Nanobody edits against an exonuclease

Target, an exonuclease: MSIHALPLSDAVILDTETTGLDSSARIVEISLIDAESGLTLYSGLVNPMIQIPAEATAIHGITNEDVADKPTFDVVWNEIKDFLFEQHVIVYNFDYDYRLIKQSLSDFDYPLANLIHFFGGGLCAMAWYAEFYGDWNDYHECYKWQRLTAACAQQNIDVSDLTAHRALADCEMTRRLIHAVNAKIKG

Starting nanobody, numbered sequentially along its chain: EVQLQASGGGLVQPGGSLRLSCAASGITVSDFTMSWYRQAPGKQREVVATILRNGAAAYQDSVEGRFTISRDMAKNTVYLQMNSLKPEDTAVYFCNARSSRGGPQEYWGQGTQVTVSS

In silico complex, binder last:
């Protein structure tokens, strides 16, 4: 067996929705679930303190009106950090969400070096699944990444009860994917 | 040997309260993620509350605001305080301990029956 199951104990699945993809982007939604049980640890909207572009709203459905009265990310961080401490933090595309967390905290005199205590051992479910799926790209010398919805379809995972591109739903899709693939690795 | 002894169930009227206890031996509760699950007849077992090793707690939506999970380190015991009980809370309640340290570890207690009936 060349690939190992992802941990489900002491593990949290995290996902975000954002204003965009570049260095000016900010988080507008964040959700955390327990990887084993699926219990919601936190789910909420975030006031990004900038306008949400229409193209971002077209993807996740979150508007400026939805976030206007919501807490800023420094407040949200103080509510969620204890759920991340000493946990395996699993993200579908870890580097992206980690970068967005850093960007969103950069507006507040938060010591970003401290984030290593929460994310230093983080796990990327997208990279893990790409290796499991095994679609090698000779040109880039890596396994081809699979979008979350494609990965779920490839593993025959029913997600018809979930709305893609919302943080809580995407967390649960990631959880179902991990459980399904772990079961195949073990047996 | 690890044992999780759940107790404190019973028959209560709607709106009543119960406190469930999960006394642990063979483990220290603060080294584990501790959870309460419940299973109603004909239904799948579901998580109702979890307390992490650092004390952070979370709840299923249907019980948030009514149930409280807590620990007593001196007694090595986890509690579930259940207030404002409803007939839909009727189930067998199970204590669960999980850890990834030294490889995956999971332990289940025996269930304790909670019945909410007028």
């Amino acid at each position: 067996m060349s690939i190992h199951a992802l941990p489900l104990s002491d593990a949290v699945i995290l996902d975000t929705e954002t204003t965009g993809l570049d260095s000016s982007a900010r988080i507008v939604e964040i959700s955390l679930i327990d990887a084993e049980s699926g219990l919601t640890l936190y789910s909420g909207l975030v006031n990004p303190m900038i306008q949400i572009p229409a193209e971002a709203t077209a993807i996740h459905g979150i508007t400026n009106e939805d976030v206007a009265d919501k807490p800023t990310f420094d407040v949200v961080w103080n509510e969620i950090k204890d759920f991340l401490f000493e946990q395996h933090v699993i993200v579908y595309n870890f580097d992206y969400d980690y970068r967005l967390i850093k960007q969103s905290l950069s507006d507040f005199d938060y010591p970003l070096a401290n984030l290593i205590h929460f994310f230093g051992g983080g796990l990327c479910a997208m990279a893990w699944y790409a290796e499991f799926y095994g679609d090698w790209n000779d040109y880039h010398e890596c396994y081809k990444w699979q979008r979350l919805t494609a990965a779920c379809a490839q593993q025959n995972i029913d997600v018809s009860d979930l709305t893609a591109h919302r943080a809580l739903a995407d967390c649960e899709m990631t959880r179902r994917l991990i459980h399904a693939v772990n079961a195949k690795i073990k047996g | 040997e690890v044992q999780l002894q759940a107790s404190g169930g019973g028959l209560v009227q709607p709106g009543g309260s119960l406190r469930l206890s999960c006394a642990a031996s063979g483990i220290t509760v603060s080294d584990f993620t501790m959870s309460w699950y419940r299973q109603a007849p004909g239904k799948q077992r579901e998580v109702v509350a979890t307390i992490l090793r650092n004390g952070a707690a979370a709840y299923q939506d249907s019980v948030e605001g009514r149930f409280t999970i807590s620990r007593d380190m001196a007694k090595n015991t986890v509690y579930l305080q259940m207030n404002s009980l409803k007939p839909e809370d009727t189930a067998v309640y199970f204590c669960n301990a999980r850890s990834s340290r030294g490889g995956p570890q999971e332990y289940w207690g025996q269930g304790t029956q909670v019945t909410v009936s007028s």

All structures and binding effects here are model predictions, and experiments might show otherwise.

Step 1. Once T33S and S99N are introduced, the predicted interaction weakens sharply. In the starting design, binder Thr33 in CDR1 hydrogen-bonds to target Asp10, while Ser99 in CDR3 only grazes target Ser9 and Asp10. The variant has no reliable pose, and neither edit can be blamed alone. The starting design remains the template, meaning the best design so far.

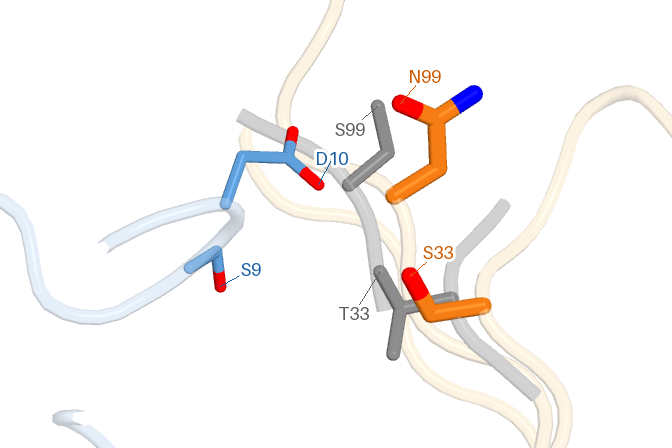
T33S and S99N near target Ser9 and Asp10, with old side chains gray, new ones orange and target residues blue. Here and below, any dashes link polar atoms that lie close in one sampled model; only those that persist from model to model count as bonds in the text.

Step 2. Edits A56N, R98H and Q105T; predicted standing against the template: far below it. Binder Ala56 in CDR2 rests against target Asp82 and Phe83. In CDR3, Arg98 lies against target Glu36 and Gln105 skims target Ser9. The variant cannot be placed with confidence, perhaps because asparagine crowds a tight spot or histidine lacks arginine's reach.

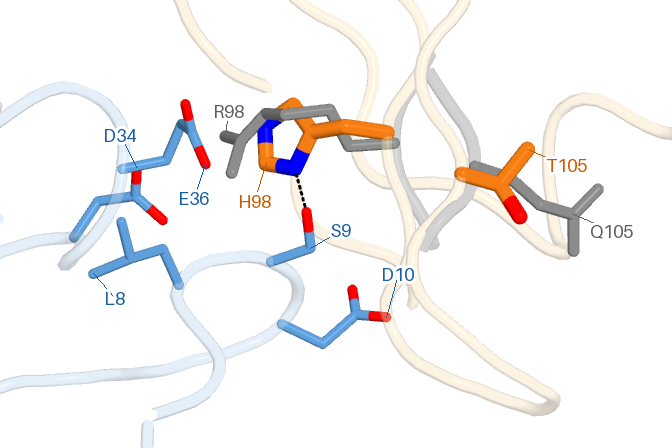
R98H and Q105T with target Ser9, Asp34 and Glu36.

Step 3. N54S and S99T, when placed in the template, shift predicted binding favorably. Ser54 in CDR2 keeps the hydrogen bond that asparagine makes to the backbone of target Asp82. Binder Thr99 turns a marginal contact into a hydrogen bond with target Asp10. That bond plausibly helps, though the edits are not tested separately. Both carry forward.

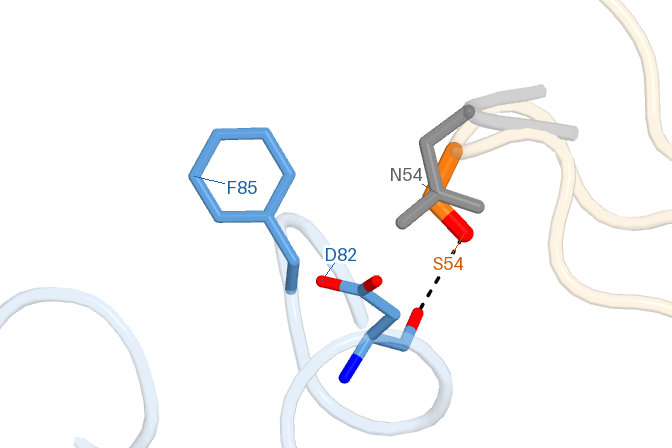
N54S beside target Asp82 and Phe85.

Step 4. Engineered into the template, T28L, S100D and G102Y tighten modelled binding. Binder positions 28 in CDR1 and 102 in CDR3 make no lasting target contact before or after. Asp100 in CDR3 keeps serine's packing against target Ser9 and Asp10 and the bond from its own backbone to Asp10, but trades the side-chain bond to Asp10 for one to target His88. Binder Ser54 also gains packing against target Phe85. No single edit can be credited, and all three carry forward.

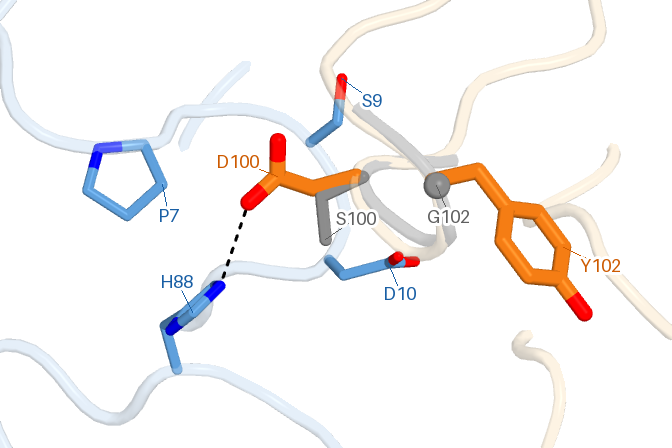
S100D and G102Y with target Pro7, Ser9, Asp10 and His88.

Step 5. With T33V, L52D and R101K, the computed association seems to deteriorate severely, leaving no dependable pose. Valine lacks the hydroxyl that binder Thr33 offers target Asp10. Aspartate puts a charge where Leu52 in CDR2 meets the hydrophobic target Phe83. Either looks costlier than replacing Arg101 in CDR3, which only brushes target Asp10.

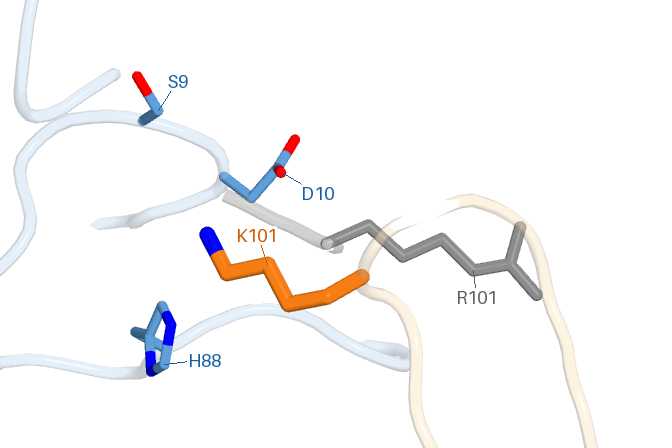
R101K with target Ser9, Asp10 and His88.

Step 6. Once L52S, R53H and A57S enter CDR2, the predicted interaction weakens greatly. In the template, Leu52 contacts target Phe83, which Ala57 scarcely reaches. Binder Arg53 forms salt bridges with target Asp10 and Glu86 and hydrogen-bonds to the latter's backbone. The new contacts are uncertain, but lost hydrophobic surface and lost positive charge are both plausible causes.

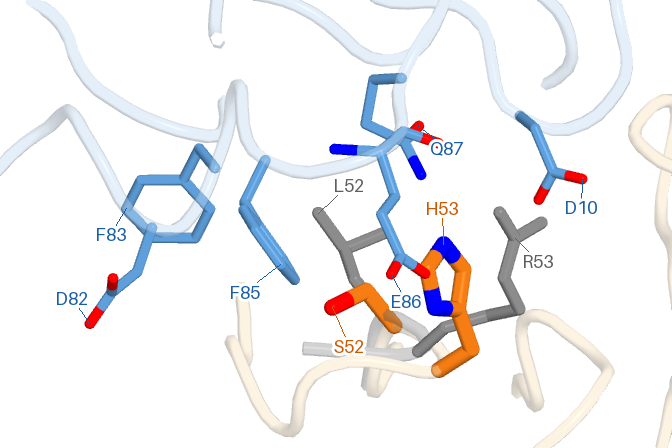
L52S and R53H overlaid on the template's pose, with target Asp10, Phe83 and Glu86.

Step 7. A56M and A58M together underperform the template by a wide predicted margin. Both CDR2 alanines sit against the target, Ala56 on its Asp82 and Phe83, and Ala58 on its Leu41. No trustworthy pose emerges, suggesting that at least one site lacks room for methionine.

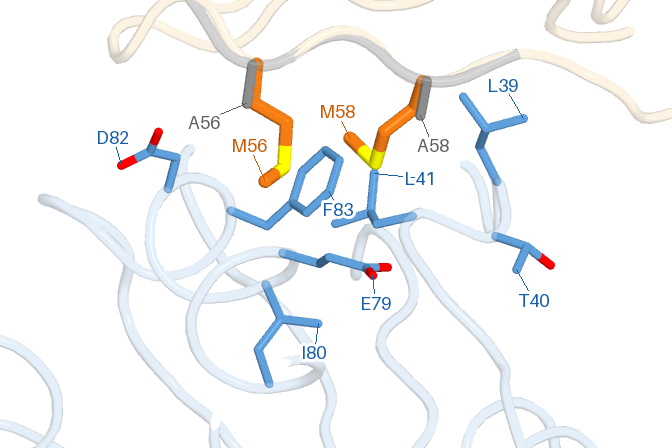
A56M and A58M overlaid on the template's pose, with target Leu41, Asp82 and Phe83.

Step 8. Y59M, when placed in the template, shifts computed binding favorably. Tyrosine and methionine at this CDR2 position both just skim target Leu39 and Thr40, so local contacts do not explain the gain. Elsewhere, binder Arg98 gains a hydrogen bond to the backbone of target Ser9. Binder Asp100 gives up target His88 and bonds to the backbones of target Ser9 and Asp10. The benefit may therefore be indirect. Y59M carries forward.

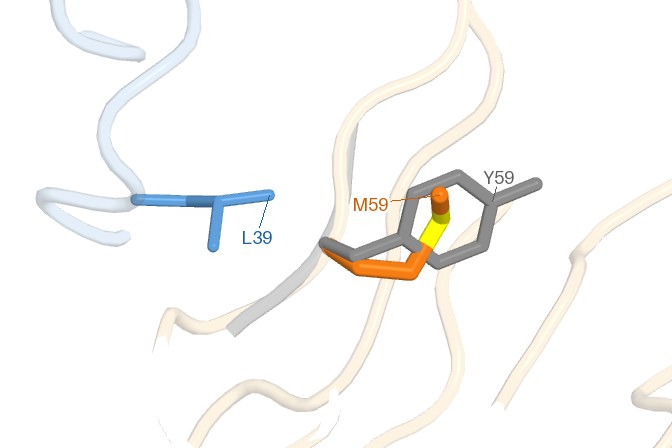
Y59M beside target Leu39.

Step 9. Engineered into the template, R53K roughly preserves predicted binding. Lysine retains the salt bridge to target Asp10 but loses arginine's links to target Glu86, while binder Asp100 gains packing against target Pro7. This suggests that a positive charge reaching Asp10 is the main contribution here. The template keeps Arg53.

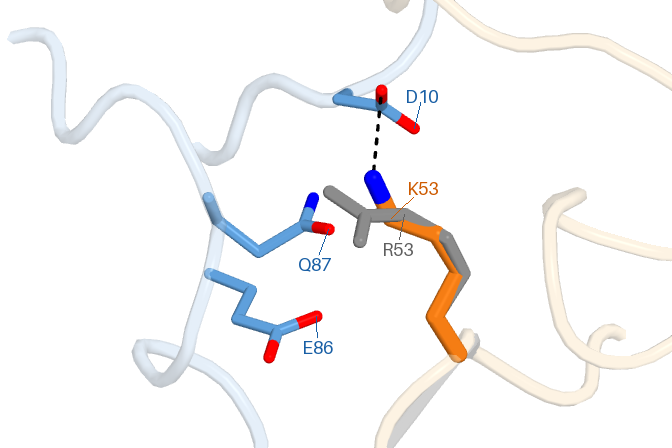
R53K with target Asp10, Glu86 and Gln87.

Step 10. With L52F, R53F and D100T, the modelled association seems to deteriorate drastically, and the pose becomes uncertain. Phenylalanine adds bulk where binder Leu52 meets target Phe83, and at position 53 it cannot form arginine's salt bridges. Threonine may also disturb binder Asp100's bonds to the target backbone. The three effects cannot be separated.

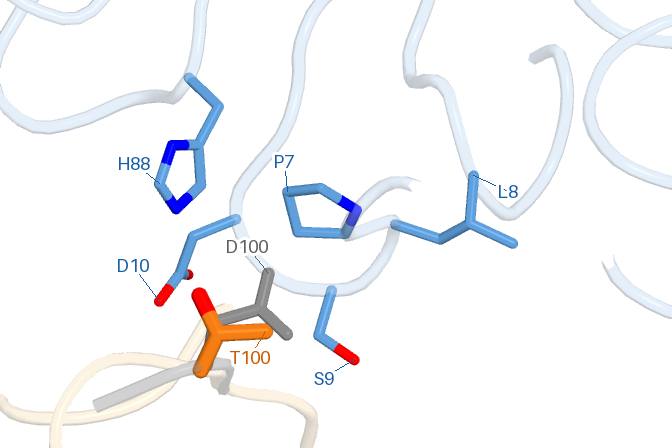
D100T overlaid on the template's pose, with target Ser9, Asp10 and His88.

Step 11. Once A58R, R98K and R101F are introduced, the expected interaction weakens steeply. In the template, Arg98 forms a salt bridge with target Asp34, bonds to the target's Ser9 backbone and lies against its Ser9 and Glu36. Lysine keeps the charge but lacks arginine's branched hydrogen-bonding group. Binder Arg58 may crowd target Leu41, while binder Arg101 has little contact to lose. Without a reliable pose, these remain guesses.

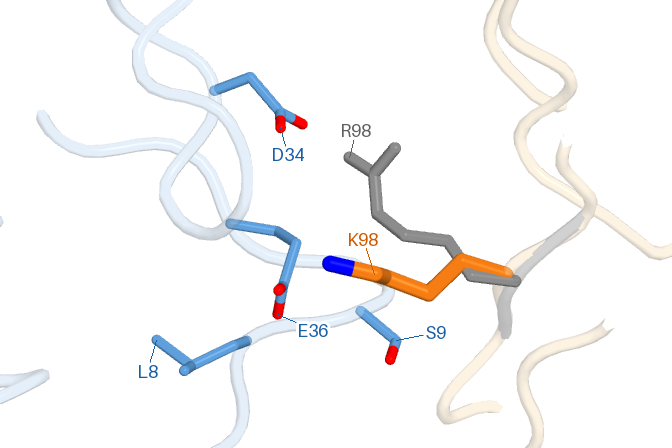
R98K overlaid on the template's pose, with target Ser9, Asp34 and Glu36.

Step 12. Edits S54N, A57I and D100N; predicted standing against the template: much worse, with no settled pose. Binder Ser54, which contacts target Asp82 and Phe85, reverts to the asparagine that the starting design accommodates. Isoleucine adds bulk near target Phe83. Binder Asn100 removes a negative charge close to target Asp10, but may accept the target's backbone hydrogen bonds less well. Any relief of repulsion is not enough to rescue this combination.

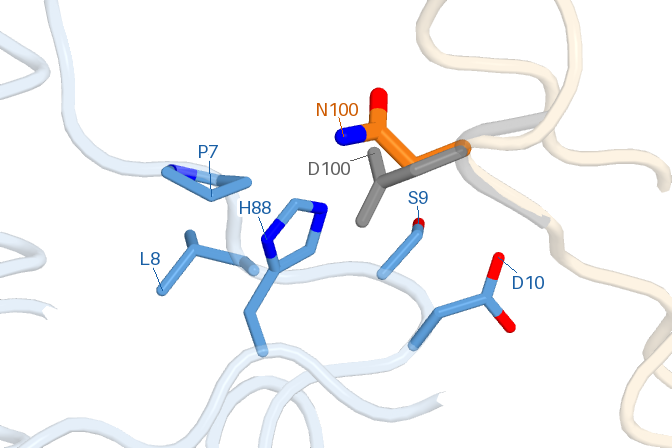
D100N with target Pro7, Ser9, Asp10 and His88.

Step 13. T33Y, R53Y and D100K, when placed in the template, shift predicted binding very unfavorably. All three original residues engage target Asp10, through hydrogen bonds or a salt bridge. Lysine might seem a good partner for that acid, yet the variant finds no convincing placement, possibly because so much of the network changes at once.

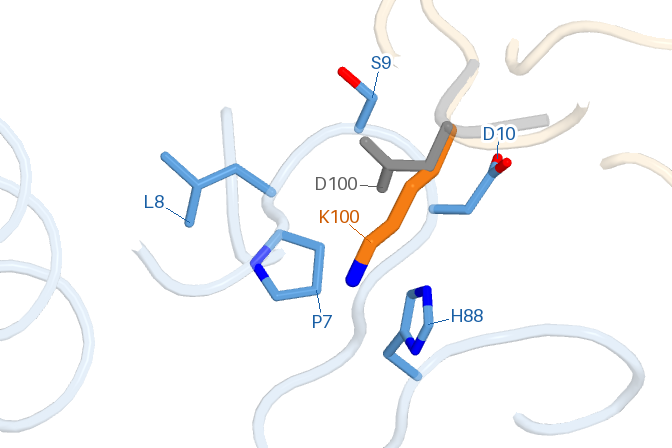
D100K overlaid on the template's pose, with target Ser9, Asp10 and His88.

Step 14. Engineered into the template, R98N and T99S loosen modelled binding. Binder Asn98 hydrogen-bonds to target Ser9 but loses arginine's packing and its salt bridge to target Asp34. Binder Ser99 keeps threonine's bond to target Asp10. Binder Asp100 exchanges its bonds to the target backbone for one to target His88, and its charge no longer sits close to Asp10. The lost arginine contacts seem the likelier cause, though R98N is not tested alone.

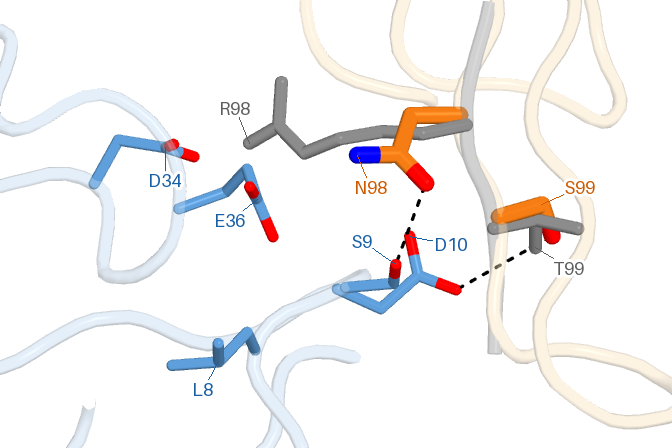
R98N and T99S with target Ser9, Asp10, Asp34 and Glu36.

Step 15. With T33L, the predicted association seems to deteriorate severely, and no dependable pose remains. Leucine cannot replace binder Thr33's hydrogen bond to target Asp10, and it brings a larger, nonpolar group next to a charge. Either could explain why this one edit costs so much.

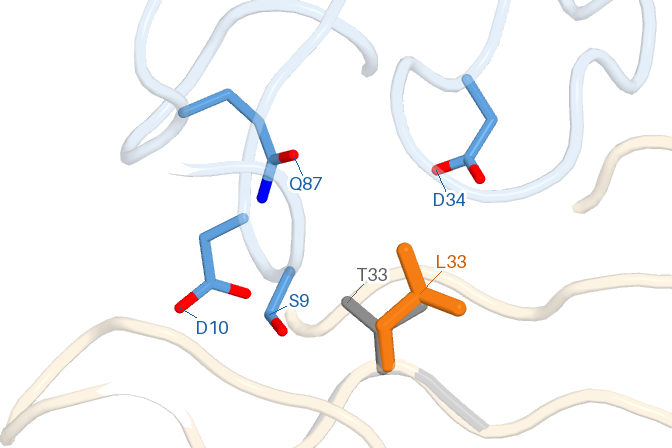
T33L overlaid on the template's pose, with target Ser9, Asp10 and Gln87.

Step 16. Once A56L, A57M and A58T are introduced, the computed interaction weakens greatly. The binder's three alanines face target Asp82, Phe83 and Leu41, with Ala57 making only glancing contact. The variant's pose is unresolved, but every replacement is larger, so crowding is a reasonable inference, as in step 7.

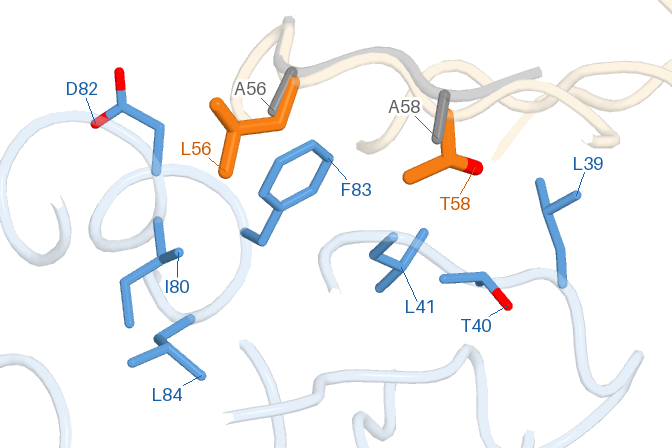
A56L and A58T overlaid on the template's pose, with target Leu41, Asp82 and Phe83.

The best design is the template from step 8, carrying T28L, N54S, Y59M, S99T, S100D and G102Y. It is predicted to bind far better than the start, with a confidently modelled interface.

Final sequence: EVQLQASGGGLVQPGGSLRLSCAASGILVSDFTMSWYRQAPGKQREVVATILRSGAAAMQDSVEGRFTISRDMAKNTVYLQMNSLKPEDTAVYFCNARTDRYGPQEYWGQGTQVTVSS

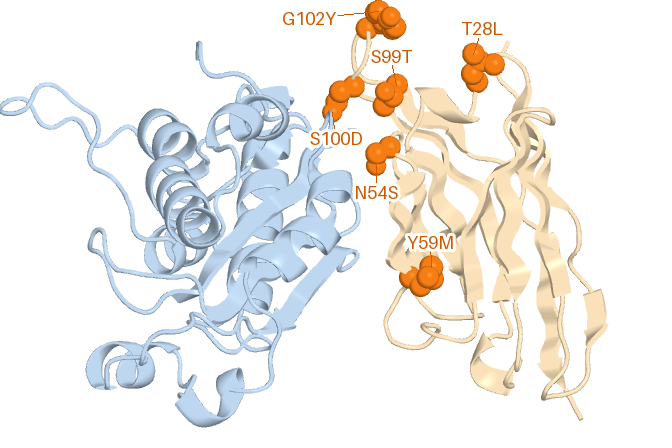
The final complex, with the target pale blue, the binder pale orange and side chains that differ from the start as orange spheres.

The predictions favor a binder that surrounds target Asp10 with polar partners: threonine at 33, arginine or lysine at 53, and a hydroxyl at 99. Aspartate at binder position 100 bonds to the target backbone there despite the nearby like charge. Arginine at 98 extends this network to target Ser9, Asp34 and Glu36.

Beside that polar patch, they favor compact packing: binder Leu52 on target Phe83, Ser54 on target Asp82 and Phe85, and alanines at 56 and 58 against target Phe83 and Leu41. Framework Val47, never edited, rests on target Ser37 and Leu39. Methionine is preferred to tyrosine at binder position 59, although it makes little direct contact.

The predictions argue against leucine at binder position 33. Less certainly, because the evidence comes from combined edits, they also disfavor larger side chains at 56 and 58, polar or aromatic replacements for Leu52, loss of the positive charge at 53, and replacement of Arg98.